Researcher: How does a small helical protein grip a patch where exposed nonpolar side chains lie among glutamates and stretches of open backbone? That is the problem posed by this response regulatory domain-containing protein from a Planctomycetaceae bacterium.

The target sequence is: MVTDLGDRDVSTIIVLERDSRFRGELEIEWLRTAGANRDDVVESAASVSELFGLSAGVRTGMLVVDLEMGQAEVLRLLERWDRNWPVVVIGPQETAGLEWPMRELGATAVLFEPVNPSRLVATCRRVLKQVSR

The starting minibinder, 84 residues long, is: MDKVEKLAKEFIEAVIELMKSSDPETRESLAEMKDSFILQYNVIMKRFKNAKSEEEKKKIEKEIEEAIDIFGKVLEIKLKKLES

Modeller: The binder lays its second and third helices across the patch. Helix 2 runs along target residues E94 to W100, while helix 3 covers Q71, L75, E79 and P101 to L105. Each design is compared with the parent, meaning the best design so far. All structures and binding effects here are computed, and only experiments could confirm them.

Researcher: In helix 2, binder E32 rests against the target's W100. What does E32→A do?

Modeller: Predicted affinity is about the same, so the parent stays. Alanine still touches W100, which suggests that the carboxylate adds little in this setting.

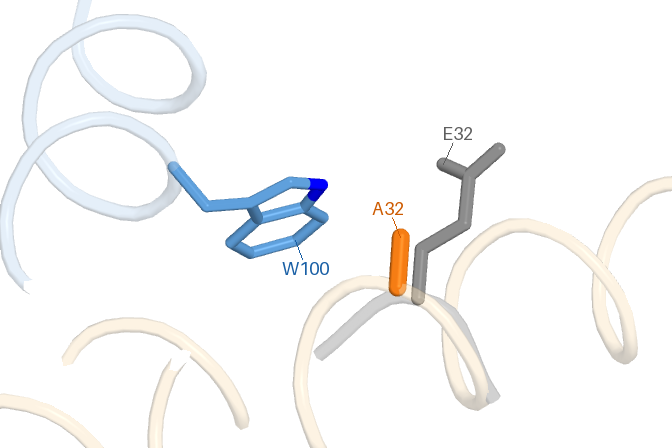
E32→A beside target W100, with the old side chain in gray, the new one in orange and target residues in blue. Dashes in these pictures mark polar contacts in a single prediction; the description keeps to bonds found in a majority of the models.

Researcher: What about E32→L, putting a larger nonpolar group against that tryptophan?

Modeller: It is expected neither to help nor to hurt, and is not kept. Leucine also lies against W100, but the extra hydrocarbon apparently offers no advantage.

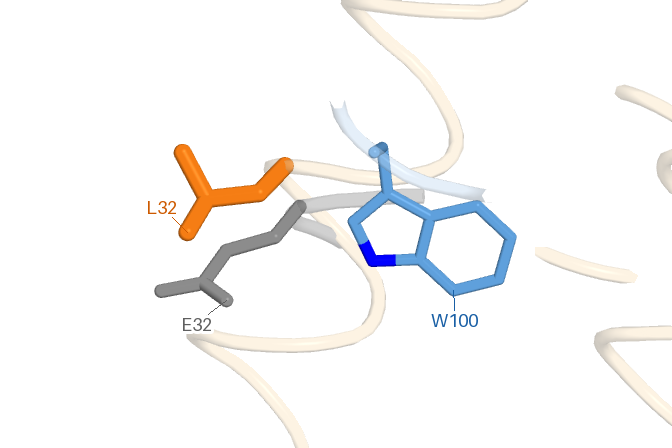
E32→L next to target W100.

Researcher: Binder Q40 hydrogen-bonds to the backbone of target E94 and G97, and packs against T95, G97 and L98. How does Q40→N fare?

Modeller: That design is predicted to bind much more weakly, and its placement on the target is uncertain. Asparagine keeps the amide but is one methylene shorter, so it probably cannot reach the same backbone groups.

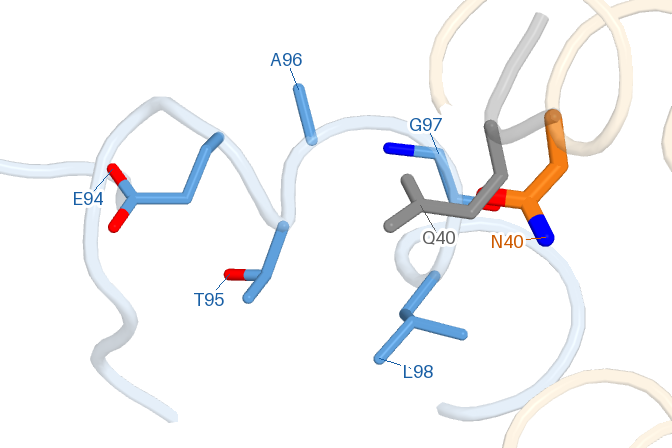
Q40→N with target residues E94 to L98.

Researcher: Over on helix 3, binder E66 only grazes target Q71. What happens with E66→Y?

Modeller: Predicted affinity is lower. There is no reliable model of the new contacts, and the faint original one explains little. The ring may simply be awkward to accommodate here.

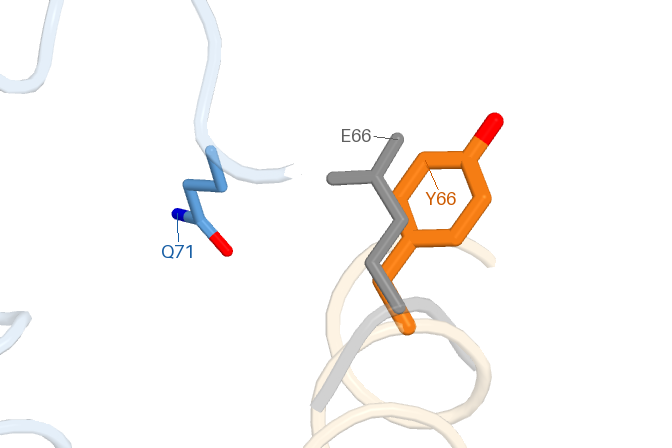
E66→Y near target Q71.

Researcher: Suppose binder E32, on W100, has its charge reversed by E32→R.

Modeller: Predicted binding is essentially unchanged. Arginine can stack on aromatic rings, but this one scarcely meets W100. The starting design remains the parent.

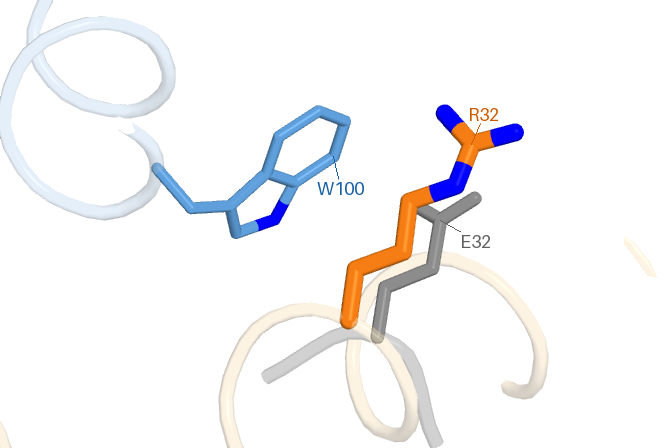
E32→R alongside target W100.

Researcher: Binder R47 lies against target E94. What is the effect of R47→W?

Modeller: The edit is expected to hurt, and the binder's position becomes doubtful. A flexible, positive side chain is a natural neighbour for glutamate, and a rigid, neutral indole presumably suits it less well.

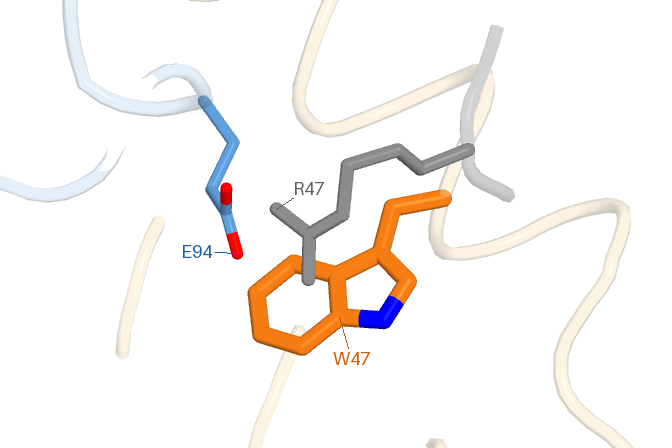
R47→W beside target E94.

Researcher: Binder F71 touches target P101. How does F71→L compare?

Modeller: It is predicted to weaken binding, with no dependable arrangement of the complex. Aromatic faces pair well with proline rings, and the smaller leucine may leave that surface poorly covered.

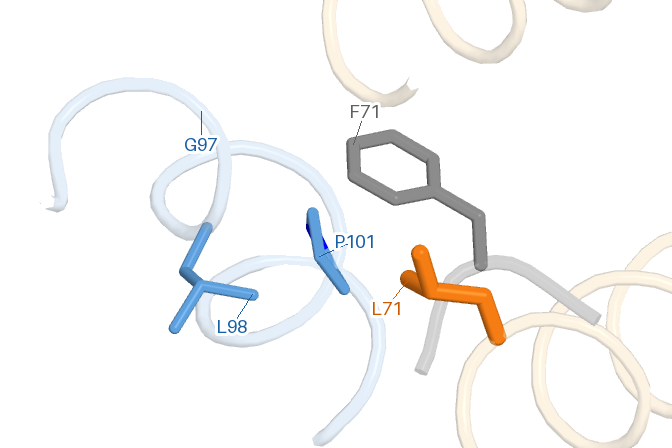
F71→L with target G97, L98 and P101.

Researcher: Binder S36 hydrogen-bonds to the backbone of target G97 and sits against W100. What about S36→I?

Modeller: Predicted affinity is far lower, and the model cannot place the binder with confidence. Isoleucine removes the hydroxyl and adds branched bulk close to the target's main chain. Either could be responsible, and this edit does not separate them.

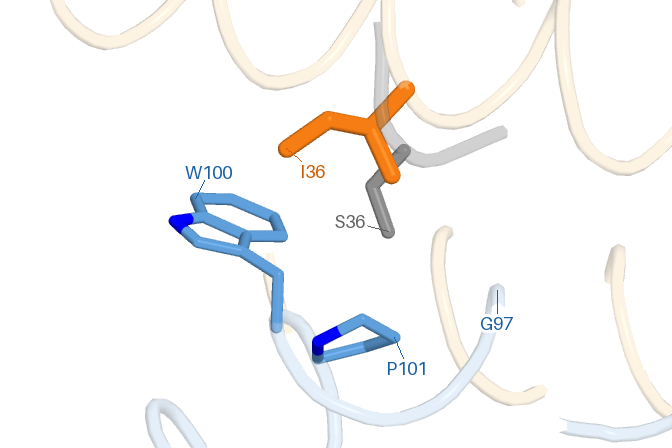
S36→I among target G97, W100 and P101.

Researcher: Binder I70 contacts target Q71, L75, L98 and P101. The target is rich in glutamate, so what does I70→K do?

Modeller: It is expected to hurt badly, and no trustworthy pose emerges. The immediate surroundings are mostly nonpolar, whatever the charges farther away. Lysine would probably have to give up water there without gaining an acidic partner.

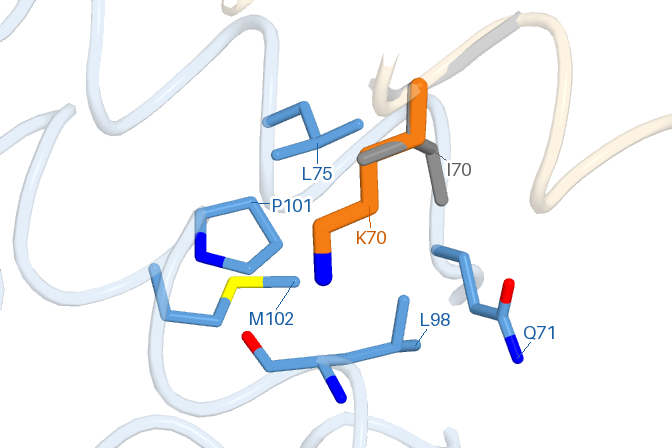
I70→K overlaid on the parent's pose, with target Q71, L75, L98, P101 and M102.

Researcher: Would E32→V, a branched side chain where the binder's glutamate meets W100, change anything?

Modeller: The design is predicted to bind about as tightly as the parent, which is retained. Valine only brushes W100, so close contact from this position seems dispensable.

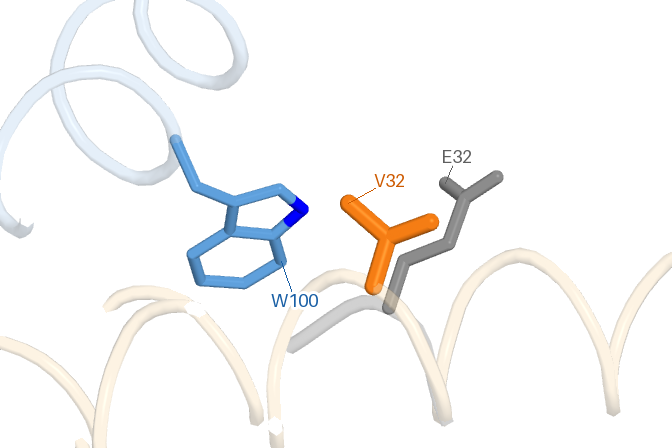
E32→V close to target W100.

Researcher: Q40→E keeps the length of the binder glutamine that bonds to the backbone of E94 and G97. How does it do?

Modeller: It is predicted to weaken binding sharply, leaving the pose unresolved. Charged glutamate cannot donate hydrogen bonds to backbone carbonyls, and it brings negative charge near target E94. Together with the asparagine result, this suggests that the position needs both glutamine's reach and its amide.

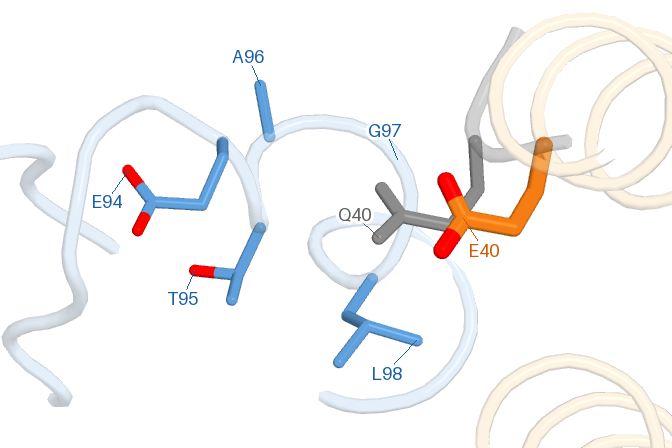
Q40→E with the target stretch from E94 to L98.

Researcher: And E32→T, a small polar replacement for the binder glutamate on W100?

Modeller: No real change in affinity is predicted, so it is set aside. Threonine makes only marginal contact with W100. Elsewhere, binder K73 replaces I77 against target E79, with no evident net benefit.

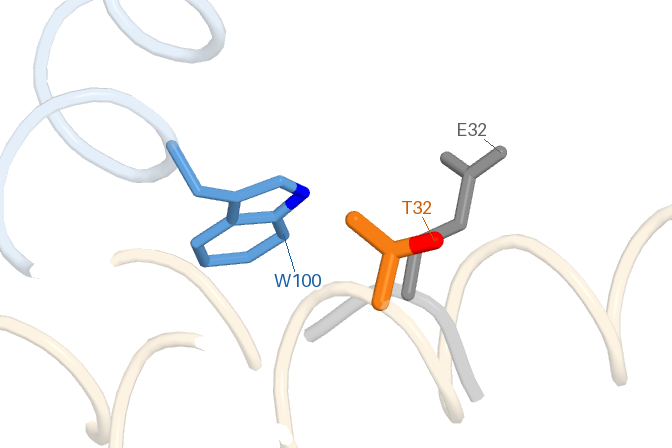
E32→T near target W100.

Researcher: Binder V74 nestles among target W100, P101, E104 and L105. What comes of adding one carbon with V74→I?

Modeller: Predicted affinity drops steeply, and the binder has no well-defined placement. Valine probably fills the available space already, so even a chemically conservative enlargement could hold the helix away from the target.

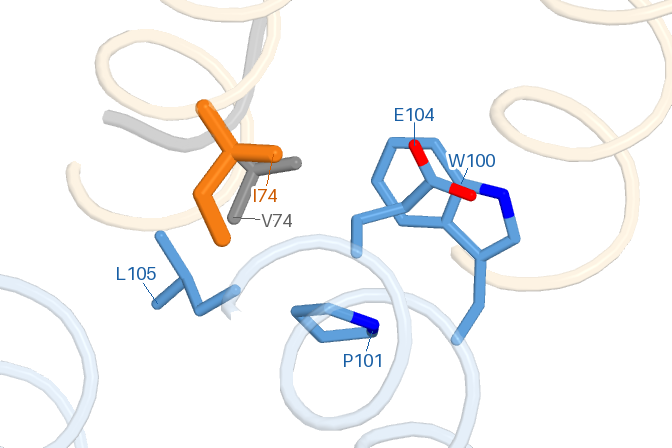
V74→I amid target W100, P101, E104 and L105.

Researcher: Binder M33 also lies against W100. What does M33→L do?

Modeller: This design is predicted to bind more tightly and becomes the parent. Leucine keeps the W100 contact, while helix 3 shifts its contacts: binder E66 meets target A72, I70 meets M102, and K73 takes over from I77 at E79. The less flexible leucine may seat the helices better. The exchange at E79 is unlikely to be the whole explanation, since it also appears with E32→T.

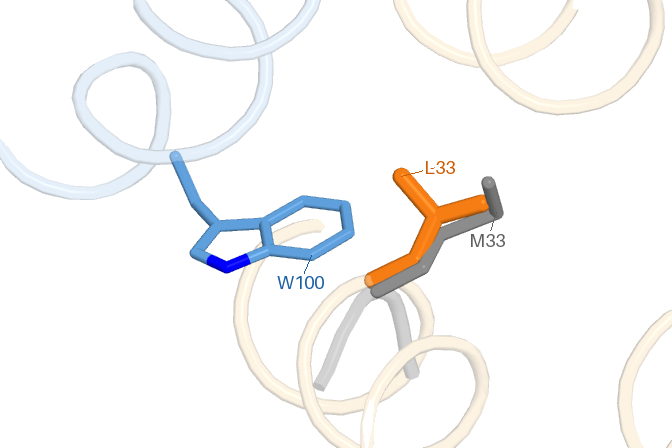
M33→L against target W100.

Researcher: In that parent, binder E63 barely reaches target Q71. What about E63→Y?

Modeller: The edit is expected to help, and it is carried forward along with L33. Y63 packs against Q71 and forms a hydrogen bond with it that involves backbone. The ring plausibly turns a marginal contact into a useful extension of the interface. Tyrosine at 66, near the same glutamine, is predicted to hurt, so placement seems to matter.

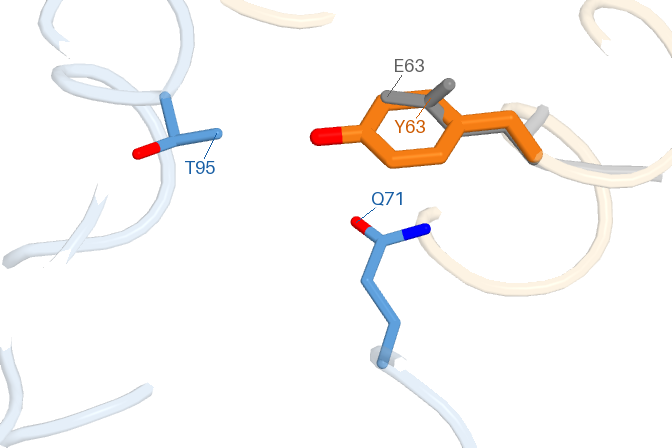
E63→Y with target Q71 and T95.

Researcher: Binder S29 makes only glancing contact with target E104. How does S29→A fare?

Modeller: It is predicted to bind more weakly, so serine stays. Alanine just skims W100, and binder K78 picks up a contact with that ring. The lost hydroxyl may matter as a polar partner for E104, although the parent's faint contact is thin evidence for that.

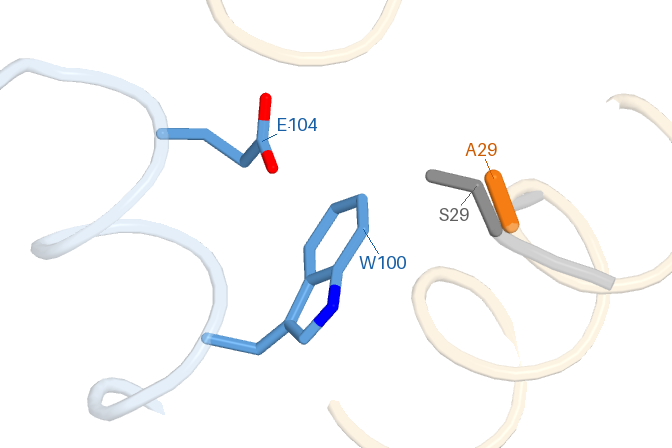
S29→A near target W100 and E104.

Researcher: In the current parent, binder E32 both packs against W100 and hydrogen-bonds to it. What is the outcome of E32→K?

Modeller: Predicted affinity is higher, and the edit is kept. Lysine still lies against W100, without the hydrogen bond, and binder R47 regains contact with target E94. Positive charge might suit the indole and the acidic surface, yet arginine here is predicted to make no difference in the starting design. The benefit could be particular to lysine or depend on L33 and Y63, and the contacts do not settle which.

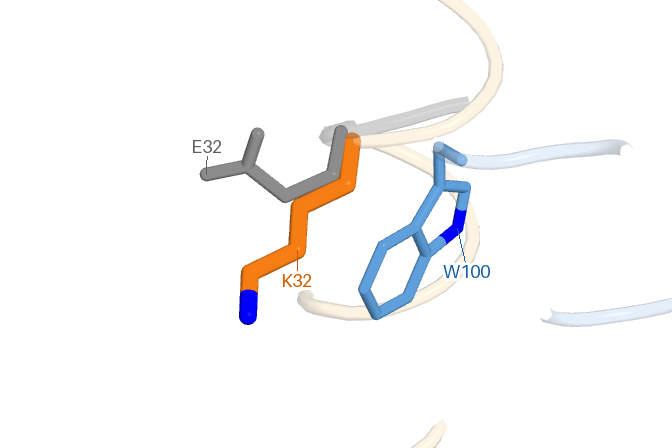
E32→K beside target W100.

Researcher: Which design is best overall?

Modeller: The one combining M33→L, E63→Y and E32→K. It is predicted to bind much more tightly than the starting design, and its interface is modelled with confidence.

Its sequence is: MDKVEKLAKEFIEAVIELMKSSDPETRESLAKLKDSFILQYNVIMKRFKNAKSEEEKKKIEKYIEEAIDIFGKVLEIKLKKLES

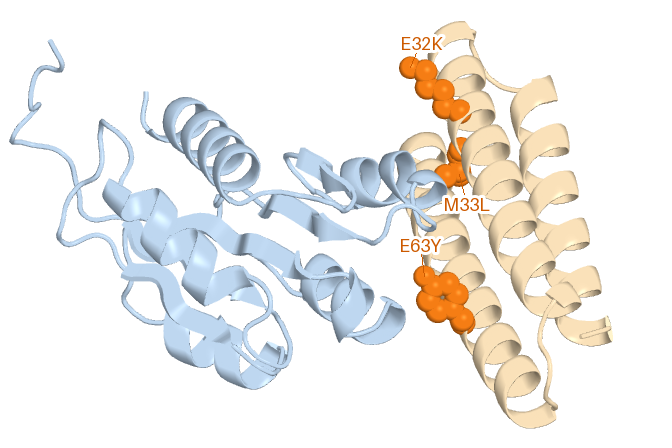
The whole final complex, with the target in pale blue, the binder in pale orange and the side chains that differ from the start as orange spheres.

Researcher: So what does this target want from a binder?

Modeller: The predictions favor a closely fitted nonpolar centre. Binder I70 covers target L75, P101 and M102, the aromatic F71 meets L98 and P101, and the compact V74 fits against P101 and L105. Beside them, Q40 supplies an amide long enough to reach the backbone of E94 and G97. Serine is preferred to isoleucine at 36, although its starting contacts do not appear in the final model.

Around that centre, the predictions favor binder L33 and K32 against target W100, with position 32 otherwise tolerant in the starting design, and Y63 against Q71. The target's glutamates take polar partners in the final model: binder R47, K73 and K78 form salt bridges with E94, E79 and E104 respectively, and S29 hydrogen-bonds to E104. Of these, only R47 and S29 are probed by edits.

The changes to avoid, by these predictions, are charge at 70, extra bulk at 36 or 74, and a shorter or acidic side chain at 40. Smaller predicted penalties come from losing the ring at 71 or the hydroxyl at 29, and from placing a large aromatic at 47 or 66.